Student: What is the target, and where does the binder sit on it?

Tutor: It is a Death-on-curing family protein from Pasteurellaceae. The site is a largely helical surface, with small and hydrophobic side chains bordered by charged residues and loops. An 88-residue minibinder lays its first two helices against it. All structures and binding effects here are computed predictions, not laboratory measurements.

Student: The target sequence is: MLYENTDNIFDIAALYAVAIAKAHAFPDGNKRTALVAMLTSLDLQGIEIEPNHGLDDTMVEVASSTIDFKQLSMHLQNLI

The starting binder is: SVMKIARYFSREAKNGPEVVDILAAVADTLADYALNVTSPEKKKEAIKLLKDLKEFVKREKERLPDNAEDLQEIIDFLDEVIEEVENN

In silico complex, binder last:
């Protein structure tokens, strides 16, 4: 598992989201599915981020490799 | 909460296949968490969330008959996870 050595829960969630967003099997659904999986993962760890935070644009940047998982992780941390 | 996420994105979905993808993602993420927690308290909480999600997916199955087979697969998956966590 690529994130077995990562202690930061935001980094783990972001890595998960990047992996899903870049999968090519579901081009239109990948960004939304990645967002859902990421938010669910954080919520289970006690970090609640409201679904309407406008993260859709951020996931577009993730899918296009404009930002990486560490940048996504930092963005999430700044929302709380 | 997990249920807030499931409800919000399921209702924002453009079509039935997107609802299936969203609920599968929530179910997979919750299952991975539930199967890996070691605390009895967190296991109990996870089982409750699995059951709550199962009931929501059952309601979506009634609302989306064209997607009923795929939604039933999610229900069956959740039942298997609940049993595994309860027997662990």

Each candidate is compared with the best design so far, the parent sequence. What is the expected outcome of P17→S + E73→R, at binder positions in helices 2 and 4 with no lasting target contact?

Tutor: Binding is likely comparable, so the parent sequence stays. Neither new side chain engages the target either, which probably explains it.

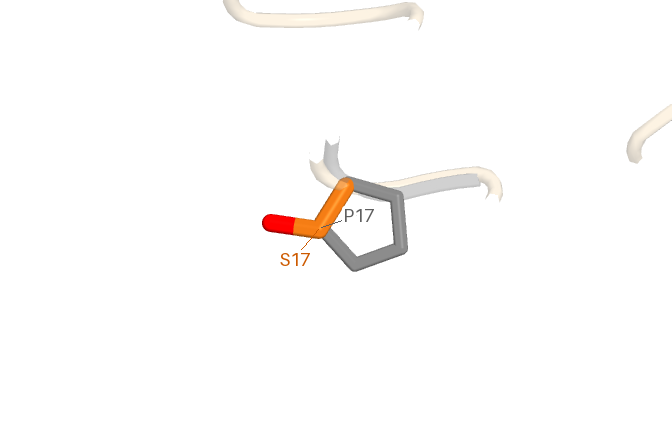
Binder mutation P17→S, with the old side chain gray and the new one orange; target residues, blue in close-ups, are too distant to appear. In every panel, a dashed line is a polar contact in that particular model; the text counts only contacts that most of the models share.

Student: Binder Y8, in helix 1, rests against target P51 and N52. Would you expect Y8→A to help?

Tutor: No, predicted engagement seems unaffected, and Y8 stays. Alanine gives up both contacts, suggesting that the ring contributes little there.

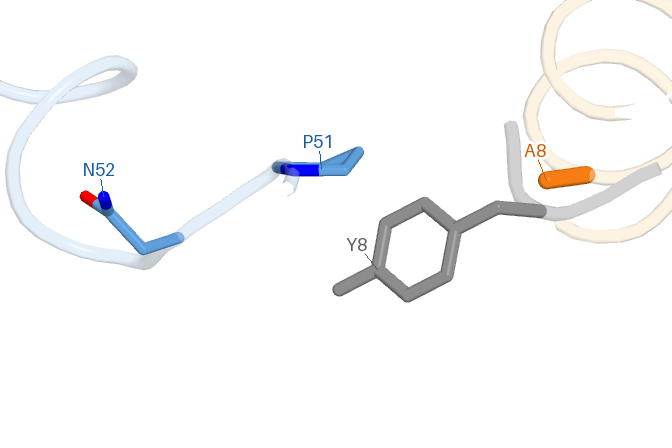
Binder mutation Y8→A with target P51 and N52.

Student: Binder V26, in helix 2, grazes target V36 and T40. If V26→W were the only difference, would binding remain the same?

Tutor: No, it is predicted to fall sharply, and V26 stays. This candidate cannot be placed reliably on the target. Tryptophan is probably too large for the space between the helices.

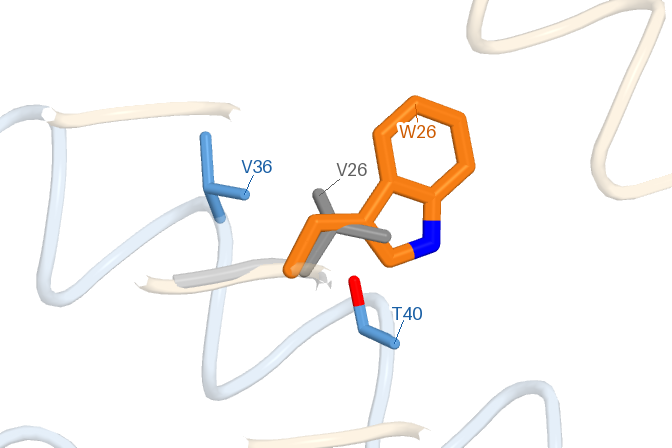
Binder mutation V26→W laid onto the parent's pose, with target V36 and T40.

Student: Binder D32 in helix 2 and L71 in helix 4 have no stable target partners. Is the binder improved by D32→N + L71→F?

Tutor: It appears not; modelled binding hardly changes, and neither is kept. Both positions remain without steady partners. Elsewhere, binder D28 gains a hydrogen bond to target Y16, while binder S1 loses one to target E48.

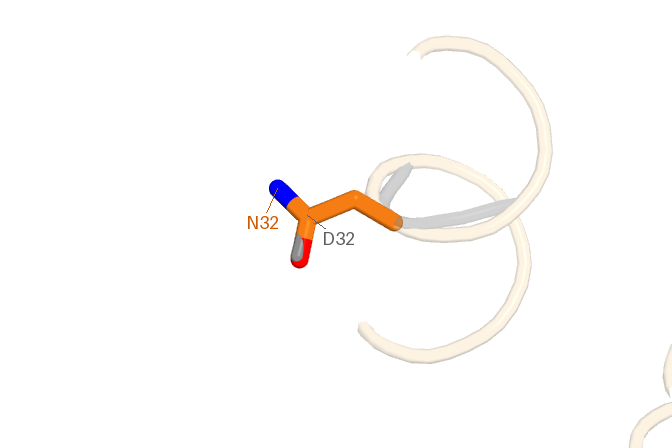
Binder mutation D32→N, with no target residue near enough to draw.

Student: Binder T29, in helix 2, hydrogen-bonds to target Y16 and lies against T40 and S41. Does the T29→V candidate hold on as well?

Tutor: Yes, and even better by prediction, so it becomes the parent sequence. Valine nestles among target Y16, A37, T40 and S41, and binder D32 now hydrogen-bonds to Y16. Swapping a hydroxyl for a methyl probably improves nonpolar packing at nearly the same size, while Y16 still has a polar partner.

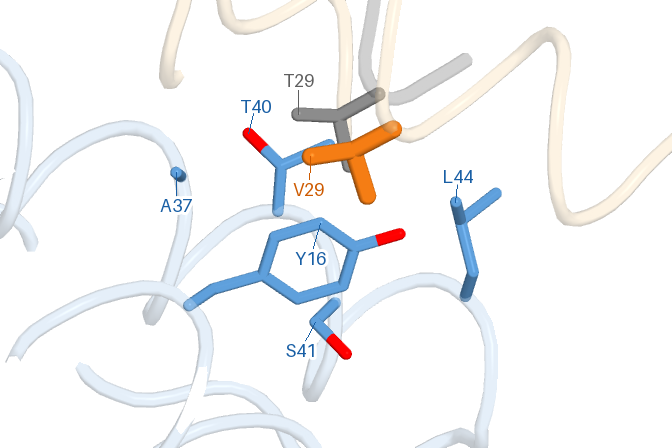
Binder mutation T29→V with target Y16, A37, T40, S41 and L44.

Student: With valine in that niche, what is the expected outcome of V29→D?

Tutor: Binding is likely impaired, so V29 stays. Aspartate touches target Y16, A37 and T40 and hydrogen-bonds to Y16, but binder D32 loses that bond and binder L30 leaves target L44. Burying a charge probably costs more than the new bond repays.

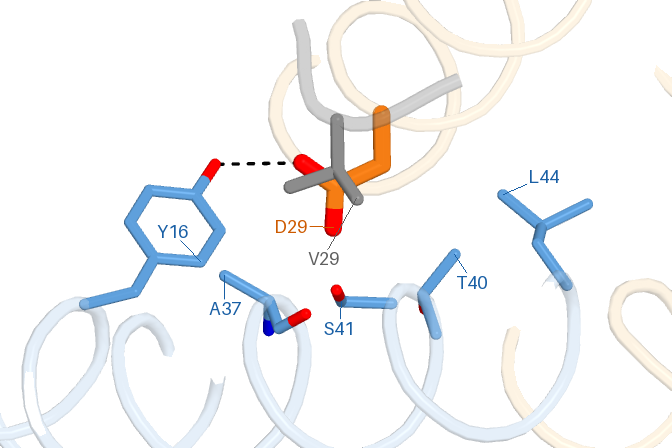
Binder mutation V29→D with target Y16, A37, T40, S41 and L44.

Student: Would you expect D32→F, replacing the binder's hydrogen-bond partner for target Y16, to help?

Tutor: No, it is predicted to hinder engagement, and D32 stays. Phenylalanine only brushes Y16 and has no oxygen to accept the bond, a likely cause of the loss.

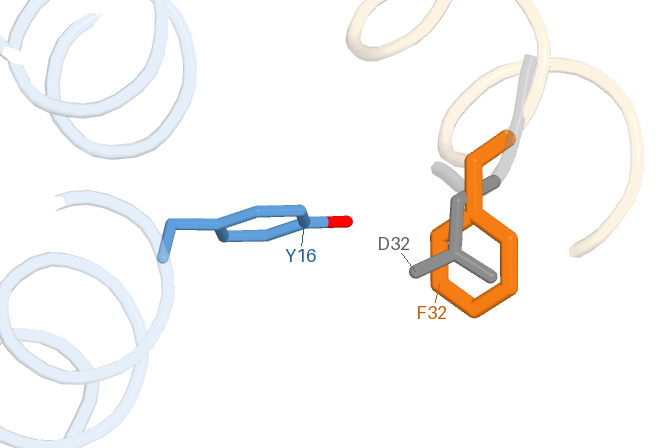
Binder mutation D32→F with target Y16.

Student: Binder E12, in helix 1, skims target R32, as binder V26 does V36 and T40. With only E12→M + V26→L changed, would binding remain the same?

Tutor: Yes, it is computed to stay about the same, and neither is kept. Methionine still only skims R32, while leucine settles against V36 and T40. Binder I5 gains contact with V36, but binder V2 loses T40, so the changes may offset each other.

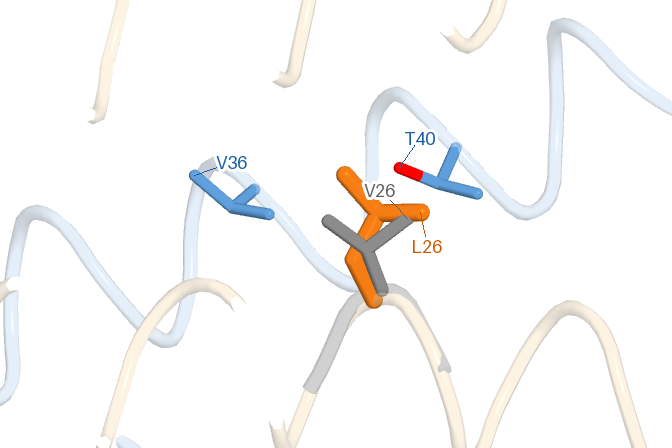
Binder mutation V26→L with target V36 and T40.

Student: Binder V2 opens helix 1, touching target T40 and L44, with a backbone hydrogen bond to D43. Is the binder improved by V2→L?

Tutor: It appears not; predicted binding is similar, and V2 stays. Leucine keeps those contacts, apparently doing the same job. Binder K4 also meets target P51, without evident benefit.

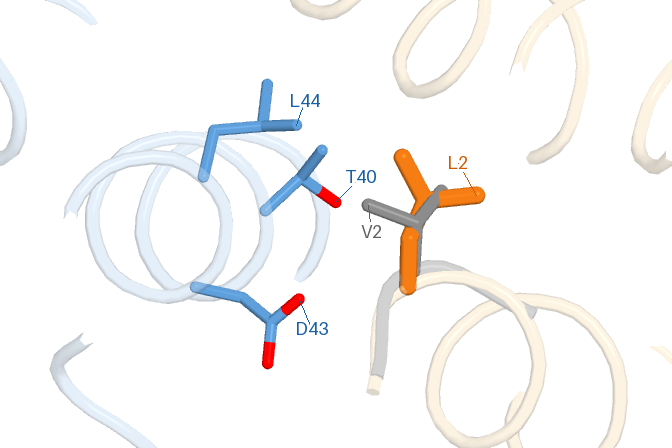
Binder mutation V2→L with target T40, D43 and L44.

Student: Back at binder V29, among target Y16, A37, T40 and S41, does the V29→W candidate hold on as well?

Tutor: No, its predicted hold is far weaker, and V29 stays. Tryptophan touches the same residues, and binder E12 gains a backbone hydrogen bond to target R32. But binder V2, L30 and D32 lose target T40, L44 and Y16, respectively. The bulky ring probably pries neighbouring contacts apart.

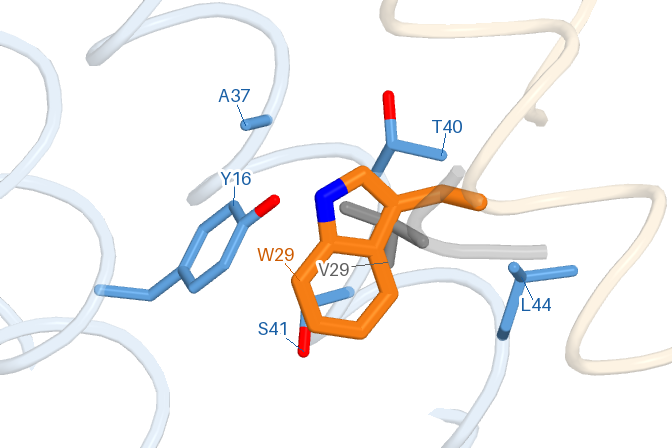
Binder mutation V29→W with target Y16, A37, T40, S41 and L44.

Student: Binder F9, in helix 1, sits against target L35, V36, L39 and P51. What is the expected outcome of F9→Y?

Tutor: Binding is likely improved, and Y9 joins the parent sequence. Tyrosine keeps target L35, V36 and L39, trades P51 for R32 and hydrogen-bonds to H53. Binder I22 also gains target R32, while binder Y8 loses N52. The hydroxyl plausibly adds a polar anchor while the ring still covers the hydrophobic patch.

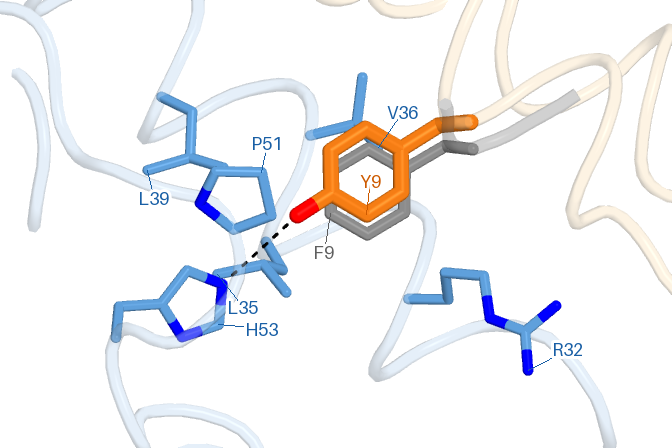
Binder mutation F9→Y with target R32, L35, V36, L39, P51 and H53.

Student: Binder Y33, in helix 2, leans on target L44. Would you expect Y33→I to help?

Tutor: No, it is expected to hinder binding, so Y33 stays. Isoleucine reaches target L2 as well as L44, while binder I22 loses target R32. A flat ring may cover L44 better, but the contacts do not clearly explain the result.

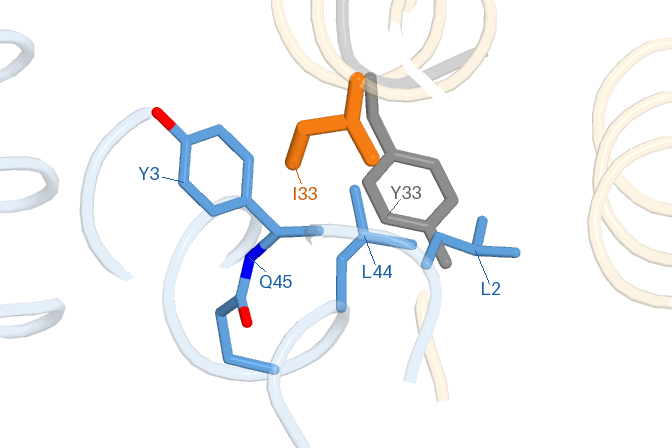
Binder mutation Y33→I with target L2, Y3, L44 and Q45.

Student: Binder V2 contacts target T40, D43 and L44, and the binder's loop residue K14 grazes target D28, G29 and R32. With only V2→A + K14→E changed, would binding remain the same?

Tutor: Yes, roughly, according to the prediction, and neither is kept. Alanine retains only the backbone bond to D43, and glutamate just brushes R32. Side-chain packing at binder position 2 seems dispensable in this pairing.

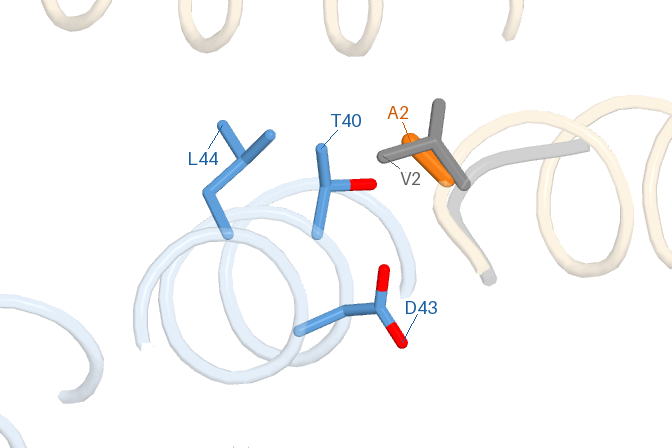
Binder mutation V2→A with target T40, D43 and L44.

Student: Binder D21, in helix 2, lightly touches target F26 and T33. Is the binder improved by D21→N?

Tutor: It appears not; computed binding is about level, so the parent sequence stands. Asparagine sits more firmly against T33, while binder I22 loses target R32, perhaps an even trade.

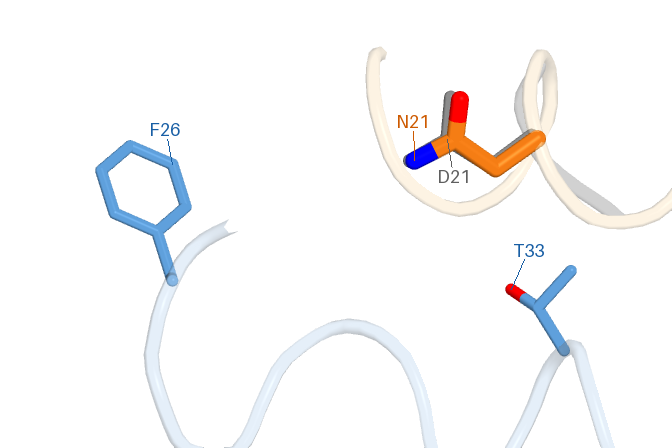
Binder mutation D21→N with target F26 and T33.

Student: A turn beyond D21, binder A25 just reaches target T33 and A37. Does the D21→P + A25→I candidate hold on as well?

Tutor: No, it is predicted to hold less well, and both are dropped. Proline only grazes T33, while isoleucine contacts target I20, T33, V36 and A37. Proline may disturb the helix, or isoleucine may crowd the interface; this pair cannot separate the two.

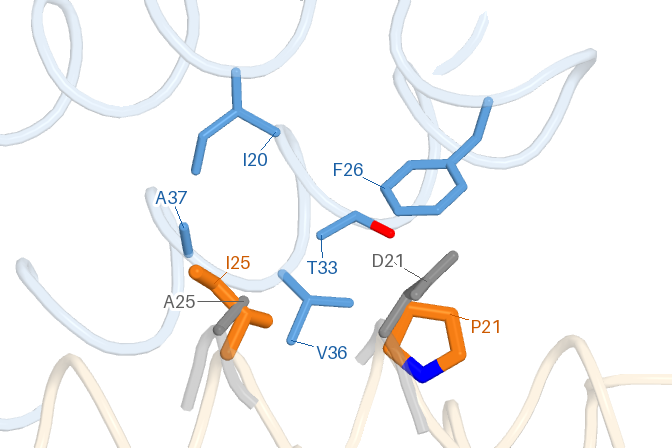
Binder mutations D21→P + A25→I with target I20, F26, T33, V36 and A37.

Student: What is the expected outcome of D21→S, at that same loose contact with target F26 and T33?

Tutor: Binding is likely comparable, and the parent sequence stays. Serine rests against F26 and hydrogen-bonds to T33. That bond may merely replace one with water.

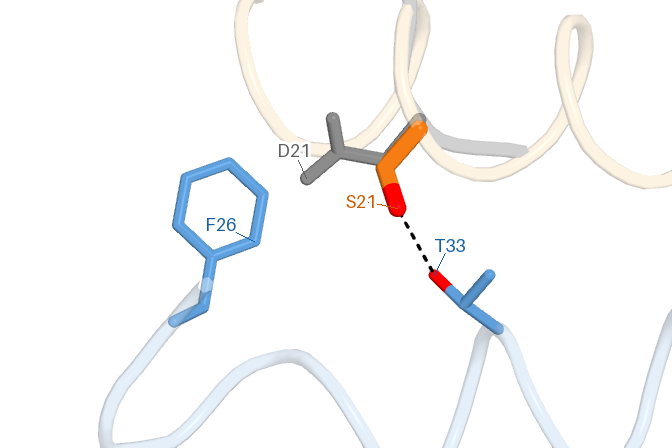
Binder mutation D21→S with target F26 and T33.

Student: Binder I5, in helix 1, lies against target L39 and D43, and binder D21 still skims F26 and T33. Would you expect I5→R + D21→N to help?

Tutor: Yes, it is predicted to help, and both enter the parent sequence. Arginine keeps those contacts, adding a salt bridge to D43 and a hydrogen bond to the backbone of target I49. Asparagine rests on F26. Binder S1 and V2 lose their backbone bonds to D43, and binder Y9 loses L39. Since D21→N alone changes little, arginine is the likelier cause, though it is not tried alone.

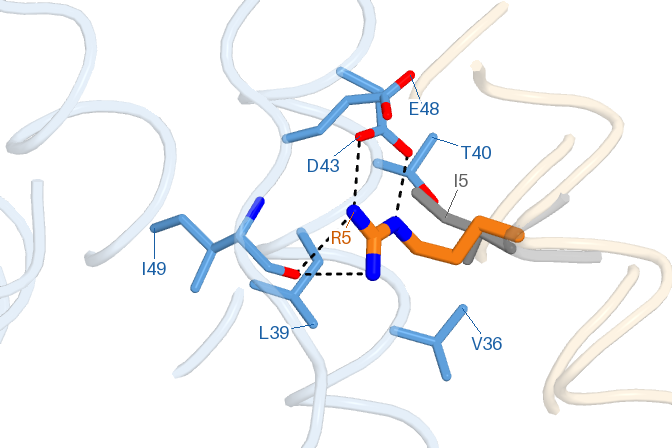
Binder mutation I5→R with target V36, L39, T40, D43, E48 and I49.

Student: Given that arginine's links to target L39, D43 and I49, would binding remain the same if R5→W were the only difference?

Tutor: No, predicted binding decreases, so R5 stays. Tryptophan touches target L39, D43 and E48 and hydrogen-bonds to D43. Binder K4 gains a salt bridge to E48 as S1 loses its bond there, and binder E18 meets target R32. Losing arginine's charge pairing and its bond to I49 probably outweighs the gains.

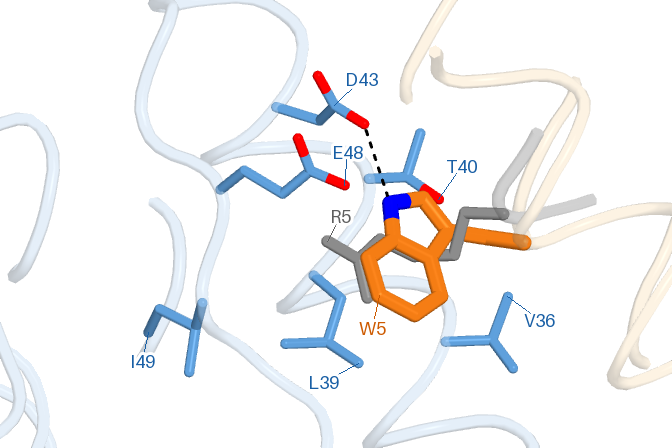
Binder mutation R5→W with target V36, L39, T40, D43, E48 and I49.

Student: The binder's terminal S1 makes a backbone hydrogen bond to target E48, and its V2 touches target T40 and L44. Is the binder improved by S1→A + V2→T?

Tutor: It appears not; modelled binding worsens, and neither is kept. Alanine only brushes target D43 and E48, threonine keeps just L44, and binder I22 loses target V36. The start of the chain may be seated less well, but neither mutation can be singled out.

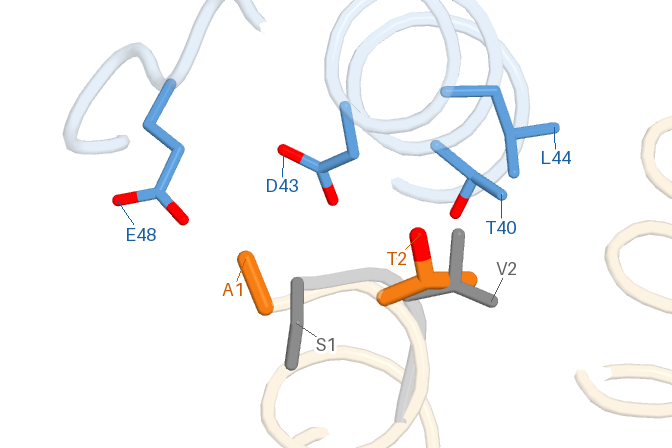
Binder mutations S1→A + V2→T with target T40, D43, L44 and E48.

Student: Which design comes out best overall?

Tutor: The one carrying I5→R + F9→Y + D21→N + T29→V. It is predicted to bind far better than the start, with a confidently modelled interface. Its sequence is: SVMKRARYYSREAKNGPEVVNILAAVADVLADYALNVTSPEKKKEAIKLLKDLKEFVKREKERLPDNAEDLQEIIDFLDEVIEEVENN

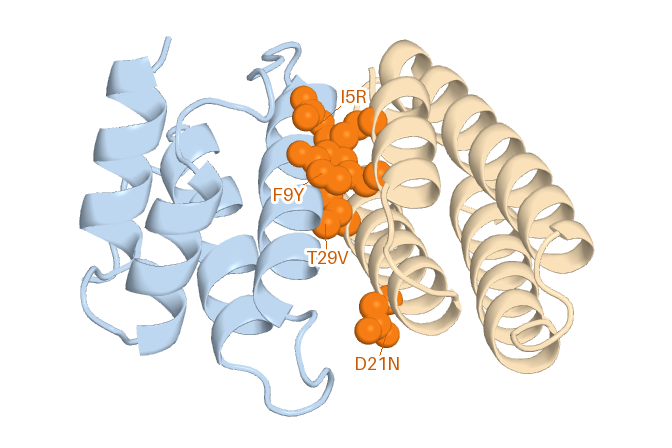
The final complex, with the target pale blue, the binder pale orange and side chains that differ from the start as orange spheres.

Student: So what does this target want from a binder?

Tutor: On helix 1, the predictions favor side chains that combine packing with a polar tip. Arginine at position 5 lies along target L39 and reaches D43 and the I49 backbone. Tyrosine at 9 covers target R32 and V36, although its bond to H53 is not evident in the final model.

On helix 2, they favor a compact, nonpolar valine at 29 against target Y16, A37, T40 and S41, a hydrogen-bond acceptor at 32 for Y16, and tyrosine over isoleucine at 33 for L44. Around these, binder V2 and L30 also cover L44, binder I22 meets target T33 and V36, and binder S1, K14 and N21 engage target E48, D28 and F26, respectively.

The predictions disfavor tryptophan at binder positions 26 and 29 most strongly. They also argue against aspartate at 29, phenylalanine at 32, tryptophan in place of R5, and the pairs D21→P + A25→I and S1→A + V2→T. Extra contacts alone often bring no predicted gain: the site seems to want modest side chains where the helices meet closely, and well-matched polar partners around them.